# An antibody Fv against a helical site on a DUF2076 protein

Let's begin with an arginine. It sits near the start of our target, a DUF2076 domain-containing protein from Azospirillum, on a helical surface it shares with aspartates, glutamines and a second arginine. Our binder is an antibody Fv, made of heavy and light variable domains.

The target, possibly one domain of the protein: MDQTERQIIDDLFAKLRQAEAQSGPRDPQAEAHIRDTIARQPGAPYLMAQAIVMLEQALAVSQNQNQELERQLQERPAAAAGGGGIFGGLFGGGAATE

The starting binder: VH: EVQLQESGPSLVKPSQTLSLTCSVTGDSVDLDRWSWIRKFPGNKLEYMGYIDYDGDTYYHPSLKSRISITRDTSKNQYYLQLNSVTTEDTATYYCASSVYGVWGAGTTVTVSS VL: DIVLTQSPATLSVTPGDSVSLSCRASQSVKIFLHWYQQKSHESPRLLIKYAMTRQSGIPSRFSGSGSGTDFTLSINSVETEDFGMYFCQQTVDDGSTFGGGTKLEIK

Predicted structure:
């Protein structure tokens, strides 16, 4: 296991410790079922950790793409009329036809 | 929630040992990689080393002969010792969590005769 | 040592401007590049971890991008509380290194 994988795993478990500290009472039946299910499939915690890390990375990428699109939309009113001109980007009114 | 606070002397004479303590709250010191970092006059940052979950340490090669990082899990603290200090060791010293990226407020140590 | 080169050294801007800060690594650090803000007399504050993951409590106007050797911190519509020092850190191996910083200051 290299240092980069170690960092990602350590971050995940720190988030789990924080979540546990901040959560209310757990459902005892759900907890017991999860515990028993993991006992029947000892590899499940590895797969669950991998899935969570992959989903978090995908979320970070999606959030960055969303921010870029929002930035572009905030700029669009000036550019939407688009002429090829100095004015028209400011186009709200047809000055762009110059 | 995780908070770190450095403590120790603000003035150390050349050739002495600098000893600093980091007190950690909000997490257990044996559940993270705990670092010491220093900022020199002129704002250059140097990563000094860490102590890991299992007590393993890493030290910057330029410091390896005179640095020691230790911990006391019962007090939830970890420590820096830097031997044989010179005026070039004058800096603000920070402790930091690797996992949370939280740093202490820093403590300024001047090495001067 | 992996050298992190930040540019520009200083950015003078008016609140409301959008800015980009650069950090370039001398060799690949993959995604193990993190961004901090440090204001005068304060401890560093982690903004972005793993190149693009914004930390809890960090305003959405901050975003990070890049991988490998070229990284960018973007601040959309700078606010007055954003002025201060910004630096990057790599953690791809045991020995961590920091960039020299970019000072974001009011014009």
């Amino acid at each position: 296991m290299d240092q980069t994988e170690r960092q990602i795993i350590d971050d995940l478990f720190a988030k789990l410790r924080q979540a546990e500290a901040q959560s209310g009472p757990r459902d005892p039946q759900a907890e017991a079922h999860i515990r028993d299910t993991i006992a029947r499939q000892p590899g499940a915690p590895y797969l669950m950790a991998q899935a969570i890390v992959m989903l978090e990375q995908a979320l970070a990428v999606s959030q960055n793409q969303n921010q870029e699109l929002e930035r572009q939309l905030q700029e669009r009113p000036a550019a939407a009329a688009g002429g090829g001109g100095i004015f028209g980007g400011l186009f709200g009114g047809g000055a762009a036809t110059e | 929630e995780v908070q770190l606070q450095e403590s120790g002397p603000s003035l150390v004479k050349p050739s002495q040992t600098l000893s600093l303590t980091c007190s950690v709250t909000g997490d257990s010191v044996d559940l993270d990689r705990w670092s010491w970092i220093r900022k020199f006059p002129g704002n250059k940052l140097e990563y000094m080393g860490y102590i890991d979950y299992d007590g393993d340490t890493y030290y910057h090669p330029s410091l390896k002969s005179r640095i020691s990082i230790t911990r006391d899990t019962s007090k939830n603290q970890y420590y820096l010792q830097l031997n044989s200090v010179t005026t070039e060791d004058t800096a603000t010293y920070y402790c930091a969590s690797s996992v949370y990226g939280v740093w202490g407020a820093g403590t300024t140590v001047t090495v001067s005769s | 040592d992996i050298v992190l080169t930040q540019s520009p050294a200083t950015l003078s801007v008016t609140p409301g401007d959008s800015v980009s800060l650069s950090c370039r690594a001398s060799q690949s650090v993959k995604i193990f590049l993190h961004w901090y803000q440090q204001k005068s007399h304060e401890s560093p504050r982690l903004l972005i971890k793993y190149a693009m993951t914004r930390q809890s409590g960090i305003p959405s106007r901050f975003s990070g991008s890049g991988s490998g050797t070229d990284f960018t911190l973007s601040i959309n519509s700078v606010e007055t509380e954003d002025f201060g020092m910004y630096f990057c850190q790599q953690t791809v191996d045991d020995g961590s290194t920091f960039g020299g910083g970019t000072k974001l200051e009011i014009k």

Everything you will see, structures and binding verdicts alike, comes from prediction rather than measurement. H: and L: mark the binder's heavy and light chains, and residues without a prefix are the target's. Numbering runs sequentially along each chain, not by an antibody scheme.

Our arginine is R6. The heavy chain covers it, along with D10, A14, R17 and Q18. The light chain meets T4, Q7, I8 and D11, and reaches a second helical stretch around A60 to Q67. Each round makes one swap in the baseline, the best design so far.

## H:D52N

Once H:D52N is introduced, the binder is predicted to be neither tighter nor weaker. The aspartate, in CDR-H2, forms a salt bridge with R6. Asparagine has a similar shape without the charge, and it only grazes the arginine. So this salt bridge seems dispensable, perhaps because water competes well for charges at a surface. We keep the baseline.

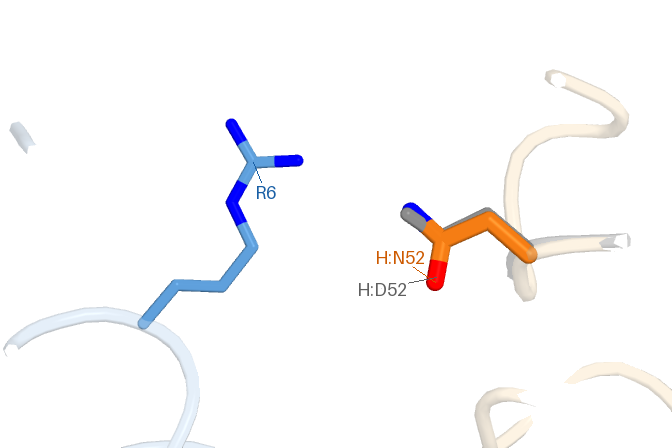
H:D52N beside the target's R6, with the old side chain in gray, the new one in orange and the target in blue. Dashes in these pictures mark polar contacts in a single prediction; a bond that most other predictions lack is treated as absent in the text.

## L:T91N

The L:T91N variant is predicted to engage the target less strongly than the baseline does. This CDR-L3 threonine hydrogen-bonds to Q7 through both backbone and side chain, and so does asparagine.

The differences lie elsewhere: L:F32 loses touch with Q7, L:Y50 settles against I8, and the backbone of H:G26 bonds to Q18. Those shifts don't clearly explain the loss, and threonine stays.

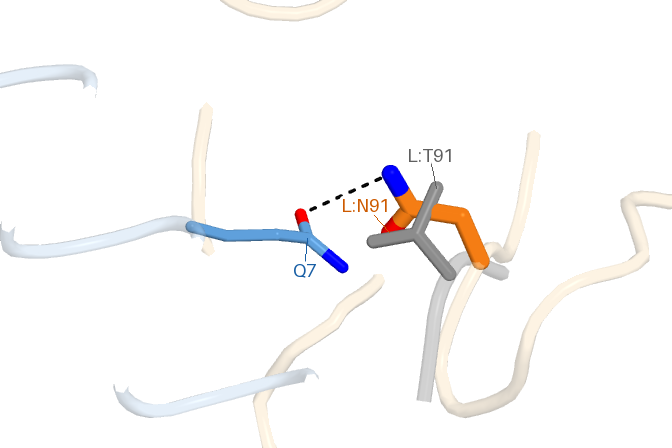
L:T91N with the target's Q7.

## H:Y100D

The short version for H:Y100D: likely worse binding. The tyrosine in CDR-H3 lays its ring across A14 and Q18, while the short aspartate hardly reaches either. Alanine offers just a methyl group, which suits a broad ring and gives a carboxylate nothing to pair with. The lost cover is the probable cost, and we keep tyrosine.

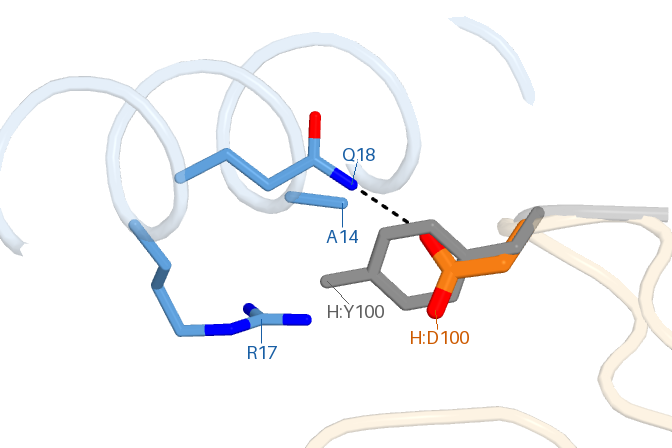
H:Y100D near the target's A14, R17 and Q18.

## L:R54Q

If we introduce L:R54Q, the computed verdict is no change. The arginine in CDR-L2 hydrogen-bonds to Q67, at the far end of the site. Glutamine could also make such a bond, but it is shorter and only brushes Q67. That bond appears to contribute little, and the baseline stands.

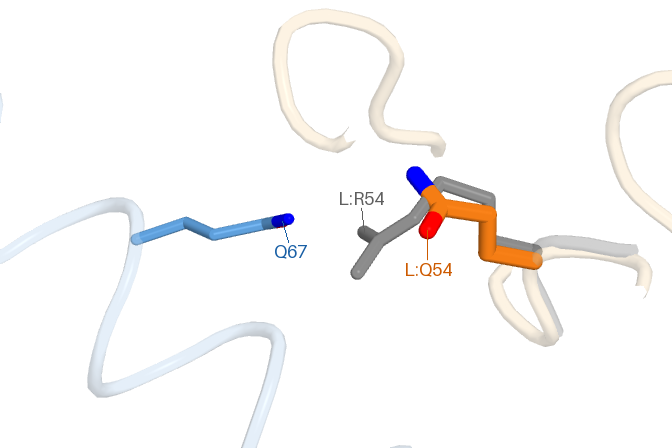
L:R54Q with the target's Q67.

## L:R54G

With L:R54G in place, the modelled binder again becomes neither tighter nor weaker. Glycine removes the side chain altogether, taking away the bond to Q67 and leaving no lasting contact. Together with the glutamine, this suggests that the interface doesn't depend on this side chain. Nothing is gained either, so arginine remains.

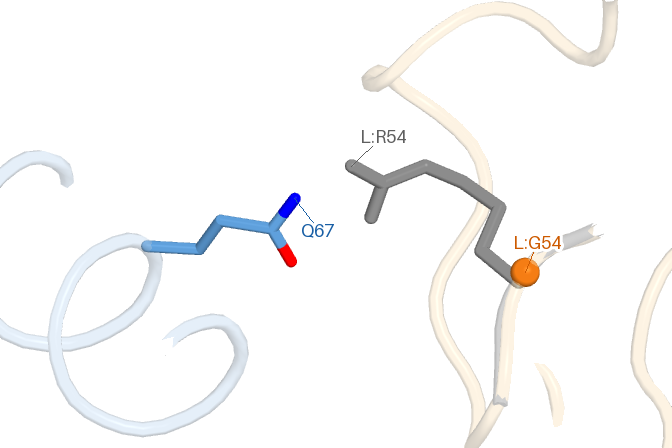
L:R54G with the target's Q67.

## L:F32V

The L:F32V variant is expected to engage the target about as strongly as the baseline. In CDR-L1, the phenylalanine rests against T4, Q7 and I8. Valine, smaller but still nonpolar, reaches only T4.

Now look around it. L:Y50 picks up I8, L:K30 forms a salt bridge with D2, and the backbone of L:R61 bonds to Q67, while H:R33 loses its hydrogen bond to Q3. The new contacts may offset the missing ring. We stay with phenylalanine.

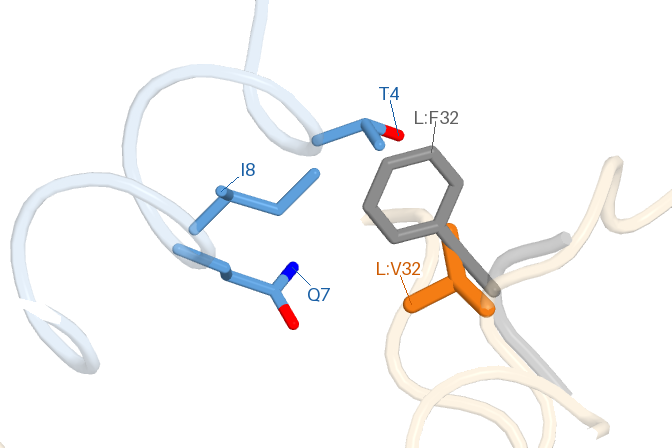
L:F32V among the target's T4, Q7 and I8.

## L:Y50E

For L:Y50E, the short version is likely worse binding. This CDR-L2 tyrosine hydrogen-bonds to the backbone of Q7 and lies against D11. With glutamate, the prediction gives no reliable arrangement of the complex, so we have no new contacts to read. Plausibly, removing a ring and putting negative charge beside D11 both hurt. The swap is dropped.

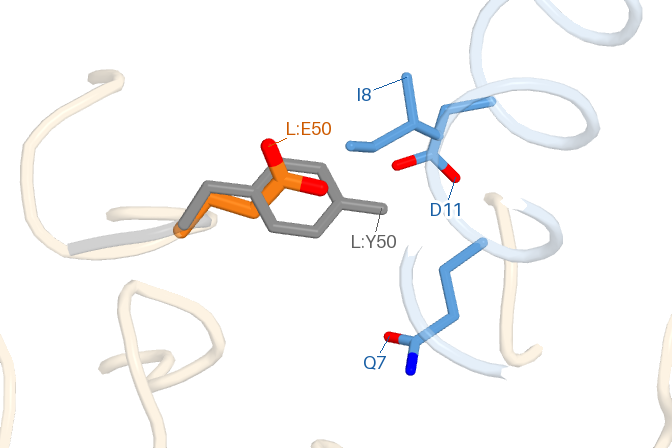
L:Y50E with the target's Q7, I8 and D11.

## H:Y53H

Introduce H:Y53H, and the predicted verdict is no change. The CDR-H2 tyrosine leans on R6 and D10 and hydrogen-bonds to D10. Histidine, a smaller and more polar ring, gives those up for a hydrogen bond to R6. It looks like an even trade, so we still have our starting design.

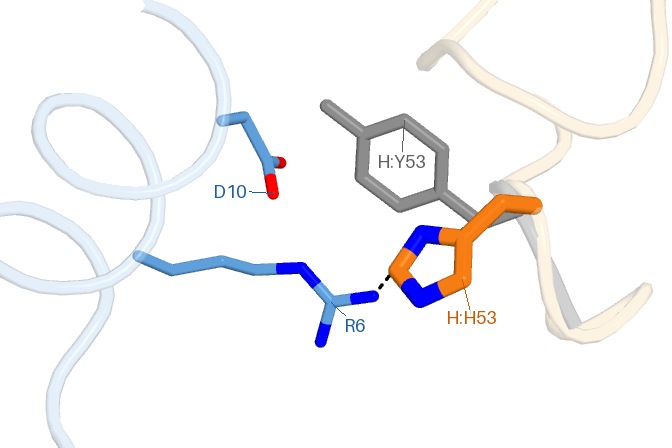
H:Y53H with the target's R6 and D10, the old binder laid onto the new pose.

## H:V99S

Once H:V99S is introduced, the binder is predicted to become tighter. The valine in CDR-H3 presses against D10 and A14, whereas serine only skims D10, D11 and A14.

Why would less contact help? Next door, H:Y100 gains a hydrogen bond to the backbone of A14, and the backbone of H:G26 gains one to Q18. A small polar residue may let the loop settle better, while sparing the aspartates a greasy neighbour. H:V99S joins the baseline.

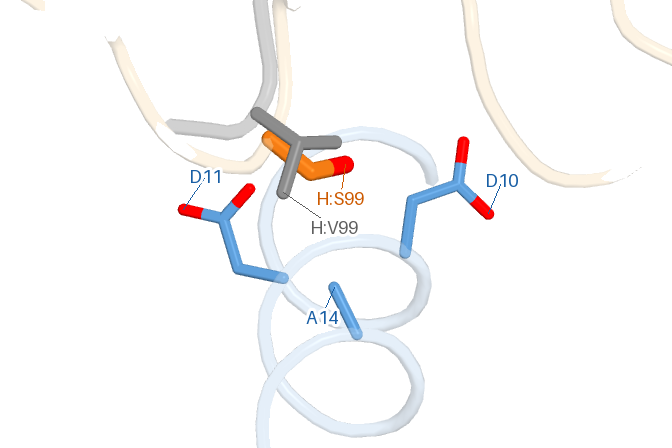
H:V99S facing the target's D10, D11 and A14.

## H:Y100H

The H:Y100H variant engages the target, in the model, about as strongly as our new baseline. Tyrosine now covers A14 and Q18 and hydrogen-bonds to Q18 and the A14 backbone. Histidine keeps the cover and loses the bonds. Recall that aspartate, on the earlier baseline, lost the cover and fared worse, so the ring seems to matter more than the hydroxyl. Tyrosine stays.

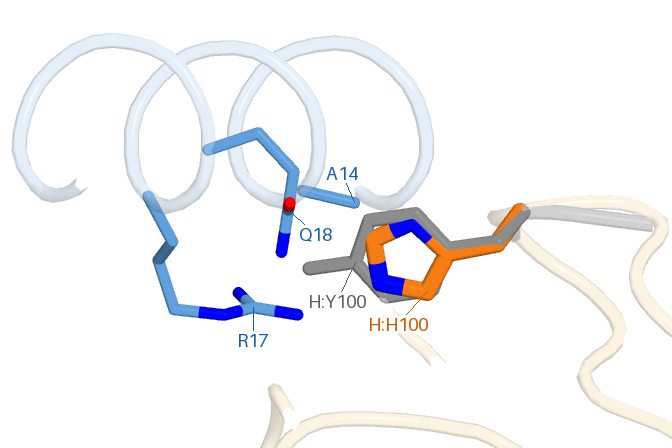
H:Y100H near the target's A14, R17 and Q18.

## H:S99D

In short, H:S99D likely means worse binding. Where serine makes only glancing contact, aspartate sits against D10 and A14, bringing its negative charge close to that of D10. Elsewhere, H:Y53 regains contact with D10 and L:Y50 meets I8. Repulsion between the carboxylates probably outweighs the added contact, and we keep serine.

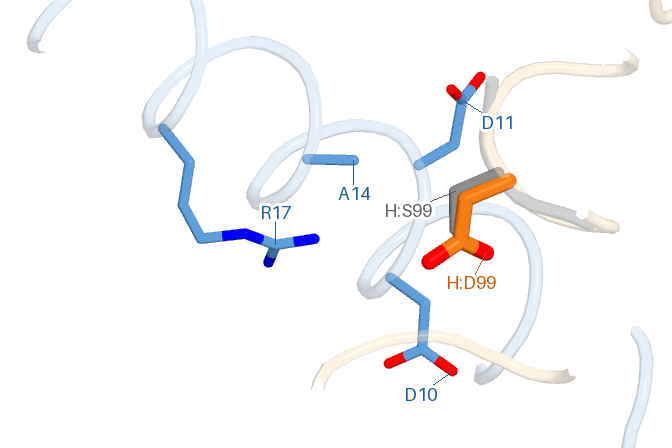
H:S99D with the target's D10, D11, A14 and R17.

## H:Y53S

If H:Y53S is introduced, the computed verdict is improvement. In this baseline, the tyrosine merely rests against R6. Serine hydrogen-bonds to it, and the neighbouring H:D54 gains a salt bridge with the same arginine.

Histidine also bonded to R6, on the earlier baseline, without any gain, so that bond alone is an unlikely explanation. Removing the ring may be what lets R6 reach H:D54. We carry H:Y53S forward alongside H:V99S.

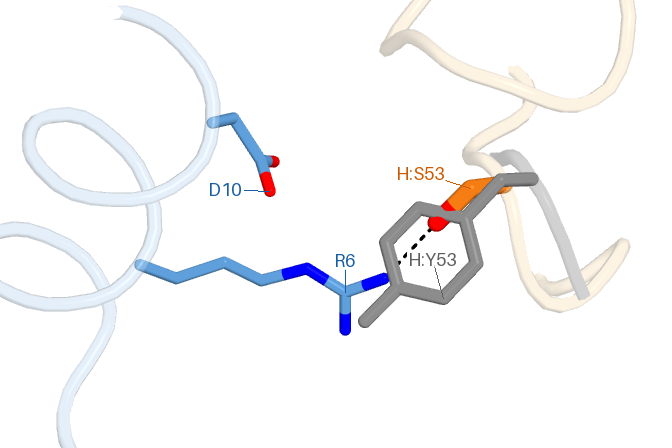
H:Y53S with the target's R6 and D10.

## L:F32Q

With L:F32Q, the binder is predicted to become weaker. Phenylalanine covers T4, Q7 and I8. Glutamine keeps T4 and hydrogen-bonds to Q7, but leaves I8. Valine also left I8 and was tolerated, though there L:Y50 stepped in and the baseline differed. We can infer that this patch prefers a nonpolar partner, and that a new hydrogen bond is poor compensation. Phenylalanine stays.

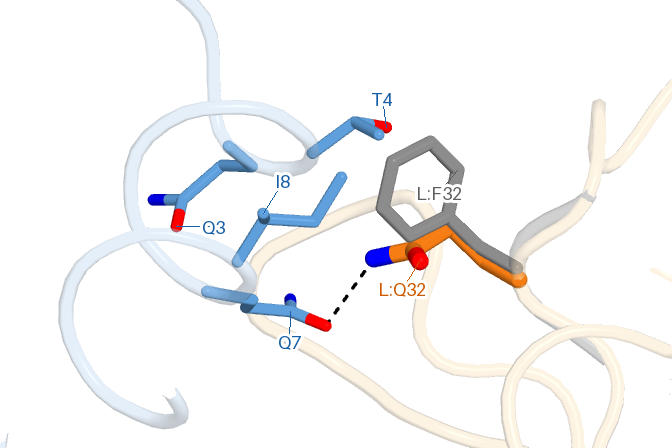
L:F32Q among the target's Q3, T4, Q7 and I8.

## H:S99L

The H:S99L variant is expected to engage the target less strongly than the baseline. Leucine turns serine's light touch on D10, D11 and A14 into close contact. Meanwhile L:M52 loses N64, and H:R33 moves away from the like charge of R6.

Serine has now outdone valine, aspartate and leucine, all of which make more contact here. The likely lesson is that the space beside these aspartates suits something small, polar and uncharged. We keep serine.

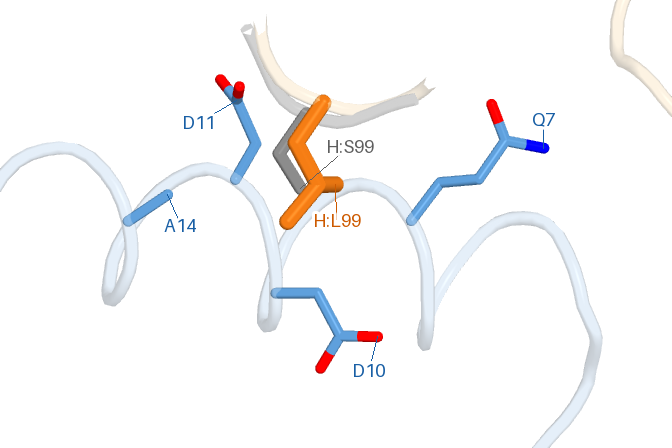
H:S99L facing the target's Q7, D10, D11 and A14.

## H:D52Y

The short version for H:D52Y: likely no change. Tyrosine gives up the salt bridge with R6, lies against R6 and D10, and hydrogen-bonds to D10. At the same time, H:S53 and H:D54 both lose their hold on R6. The ring's contacts apparently make up for that polar network without surpassing it, so aspartate remains.

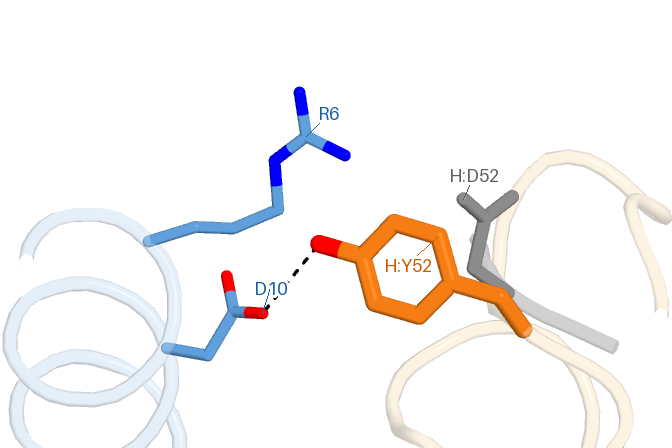
H:D52Y with the target's R6 and D10.

## L:M52S

If we make L:M52S, the predicted verdict is impairment. This CDR-L2 methionine stretches over A60, V61 and N64 on the second helical stretch. Serine is left with just a faint touch on N64. Alanine and valine offer a nonpolar surface that a long, flexible side chain can cover, and exposing it probably explains the loss. Methionine stays.

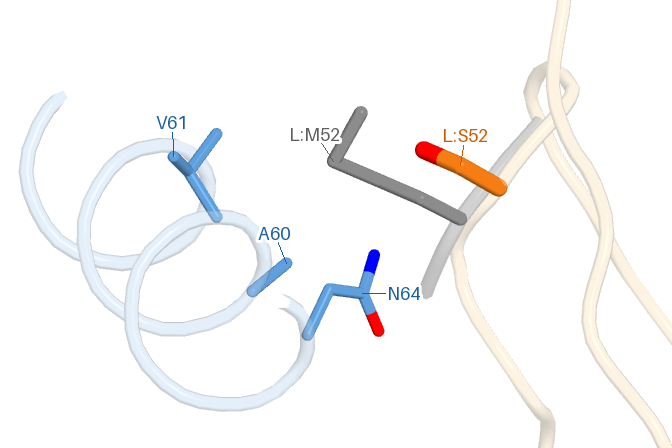
L:M52S with the target's A60, V61 and N64.

## L:D94E

Once L:D94E is introduced, the modelled binder is neither tighter nor weaker. By now this CDR-L3 aspartate only grazes Q3. Glutamate, one carbon longer with the same charge, reaches far enough to rest against it. Extra contact at this edge seems to buy little, and the baseline holds.

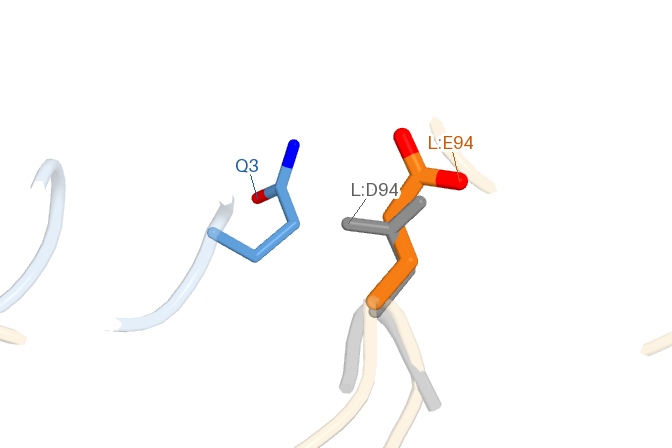
L:D94E with the target's Q3.

## What this target wants

The best design carries H:V99S and H:Y53S. It is predicted to bind far better than the start, with moderate confidence in the modelled interface.

Its sequence: VH: EVQLQESGPSLVKPSQTLSLTCSVTGDSVDLDRWSWIRKFPGNKLEYMGYIDSDGDTYYHPSLKSRISITRDTSKNQYYLQLNSVTTEDTATYYCASSSYGVWGAGTTVTVSS VL: DIVLTQSPATLSVTPGDSVSLSCRASQSVKIFLHWYQQKSHESPRLLIKYAMTRQSGIPSRFSGSGSGTDFTLSINSVETEDFGMYFCQQTVDDGSTFGGGTKLEIK

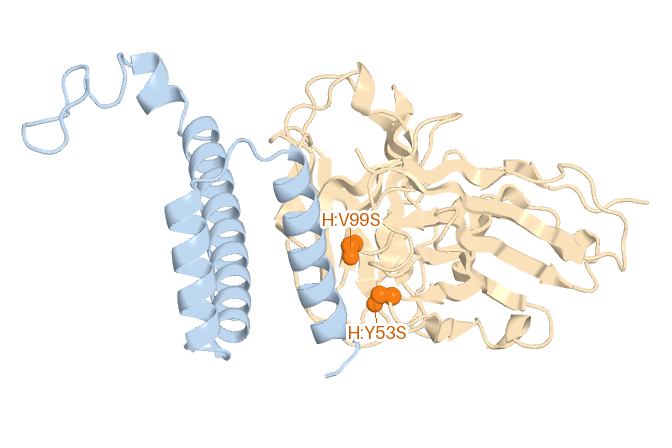
The whole final complex, with the target in pale blue, the binder in pale orange and the side chains that differ from the start as orange spheres.

The predictions favor small polar side chains where the heavy chain meets R6 and the aspartates. That means serine at H:99, facing D10, D11 and A14, and serine at H:53, where it joins H:D52 and H:D54 around R6.

Over the less polar patches, they favor keeping cover: a ring at H:100 across A14 and Q18, a nonpolar residue at L:32 by T4 and I8, and methionine at L:52 over A60 and V61. They also prefer tyrosine to glutamate at L:50, and threonine to asparagine at L:91.

The salt bridges from H:D27 to R17 and from L:K49 to D11 appear in both the starting and final models, but no swap tests them. H:52, L:54 and L:94 tolerate the swaps tried without predicted gain.

What the predictions disfavor is negative charge at H:99 or L:50, close to D10 and D11, greasy bulk at H:99, and replacing the cover at H:100 or L:52 with a short polar side chain.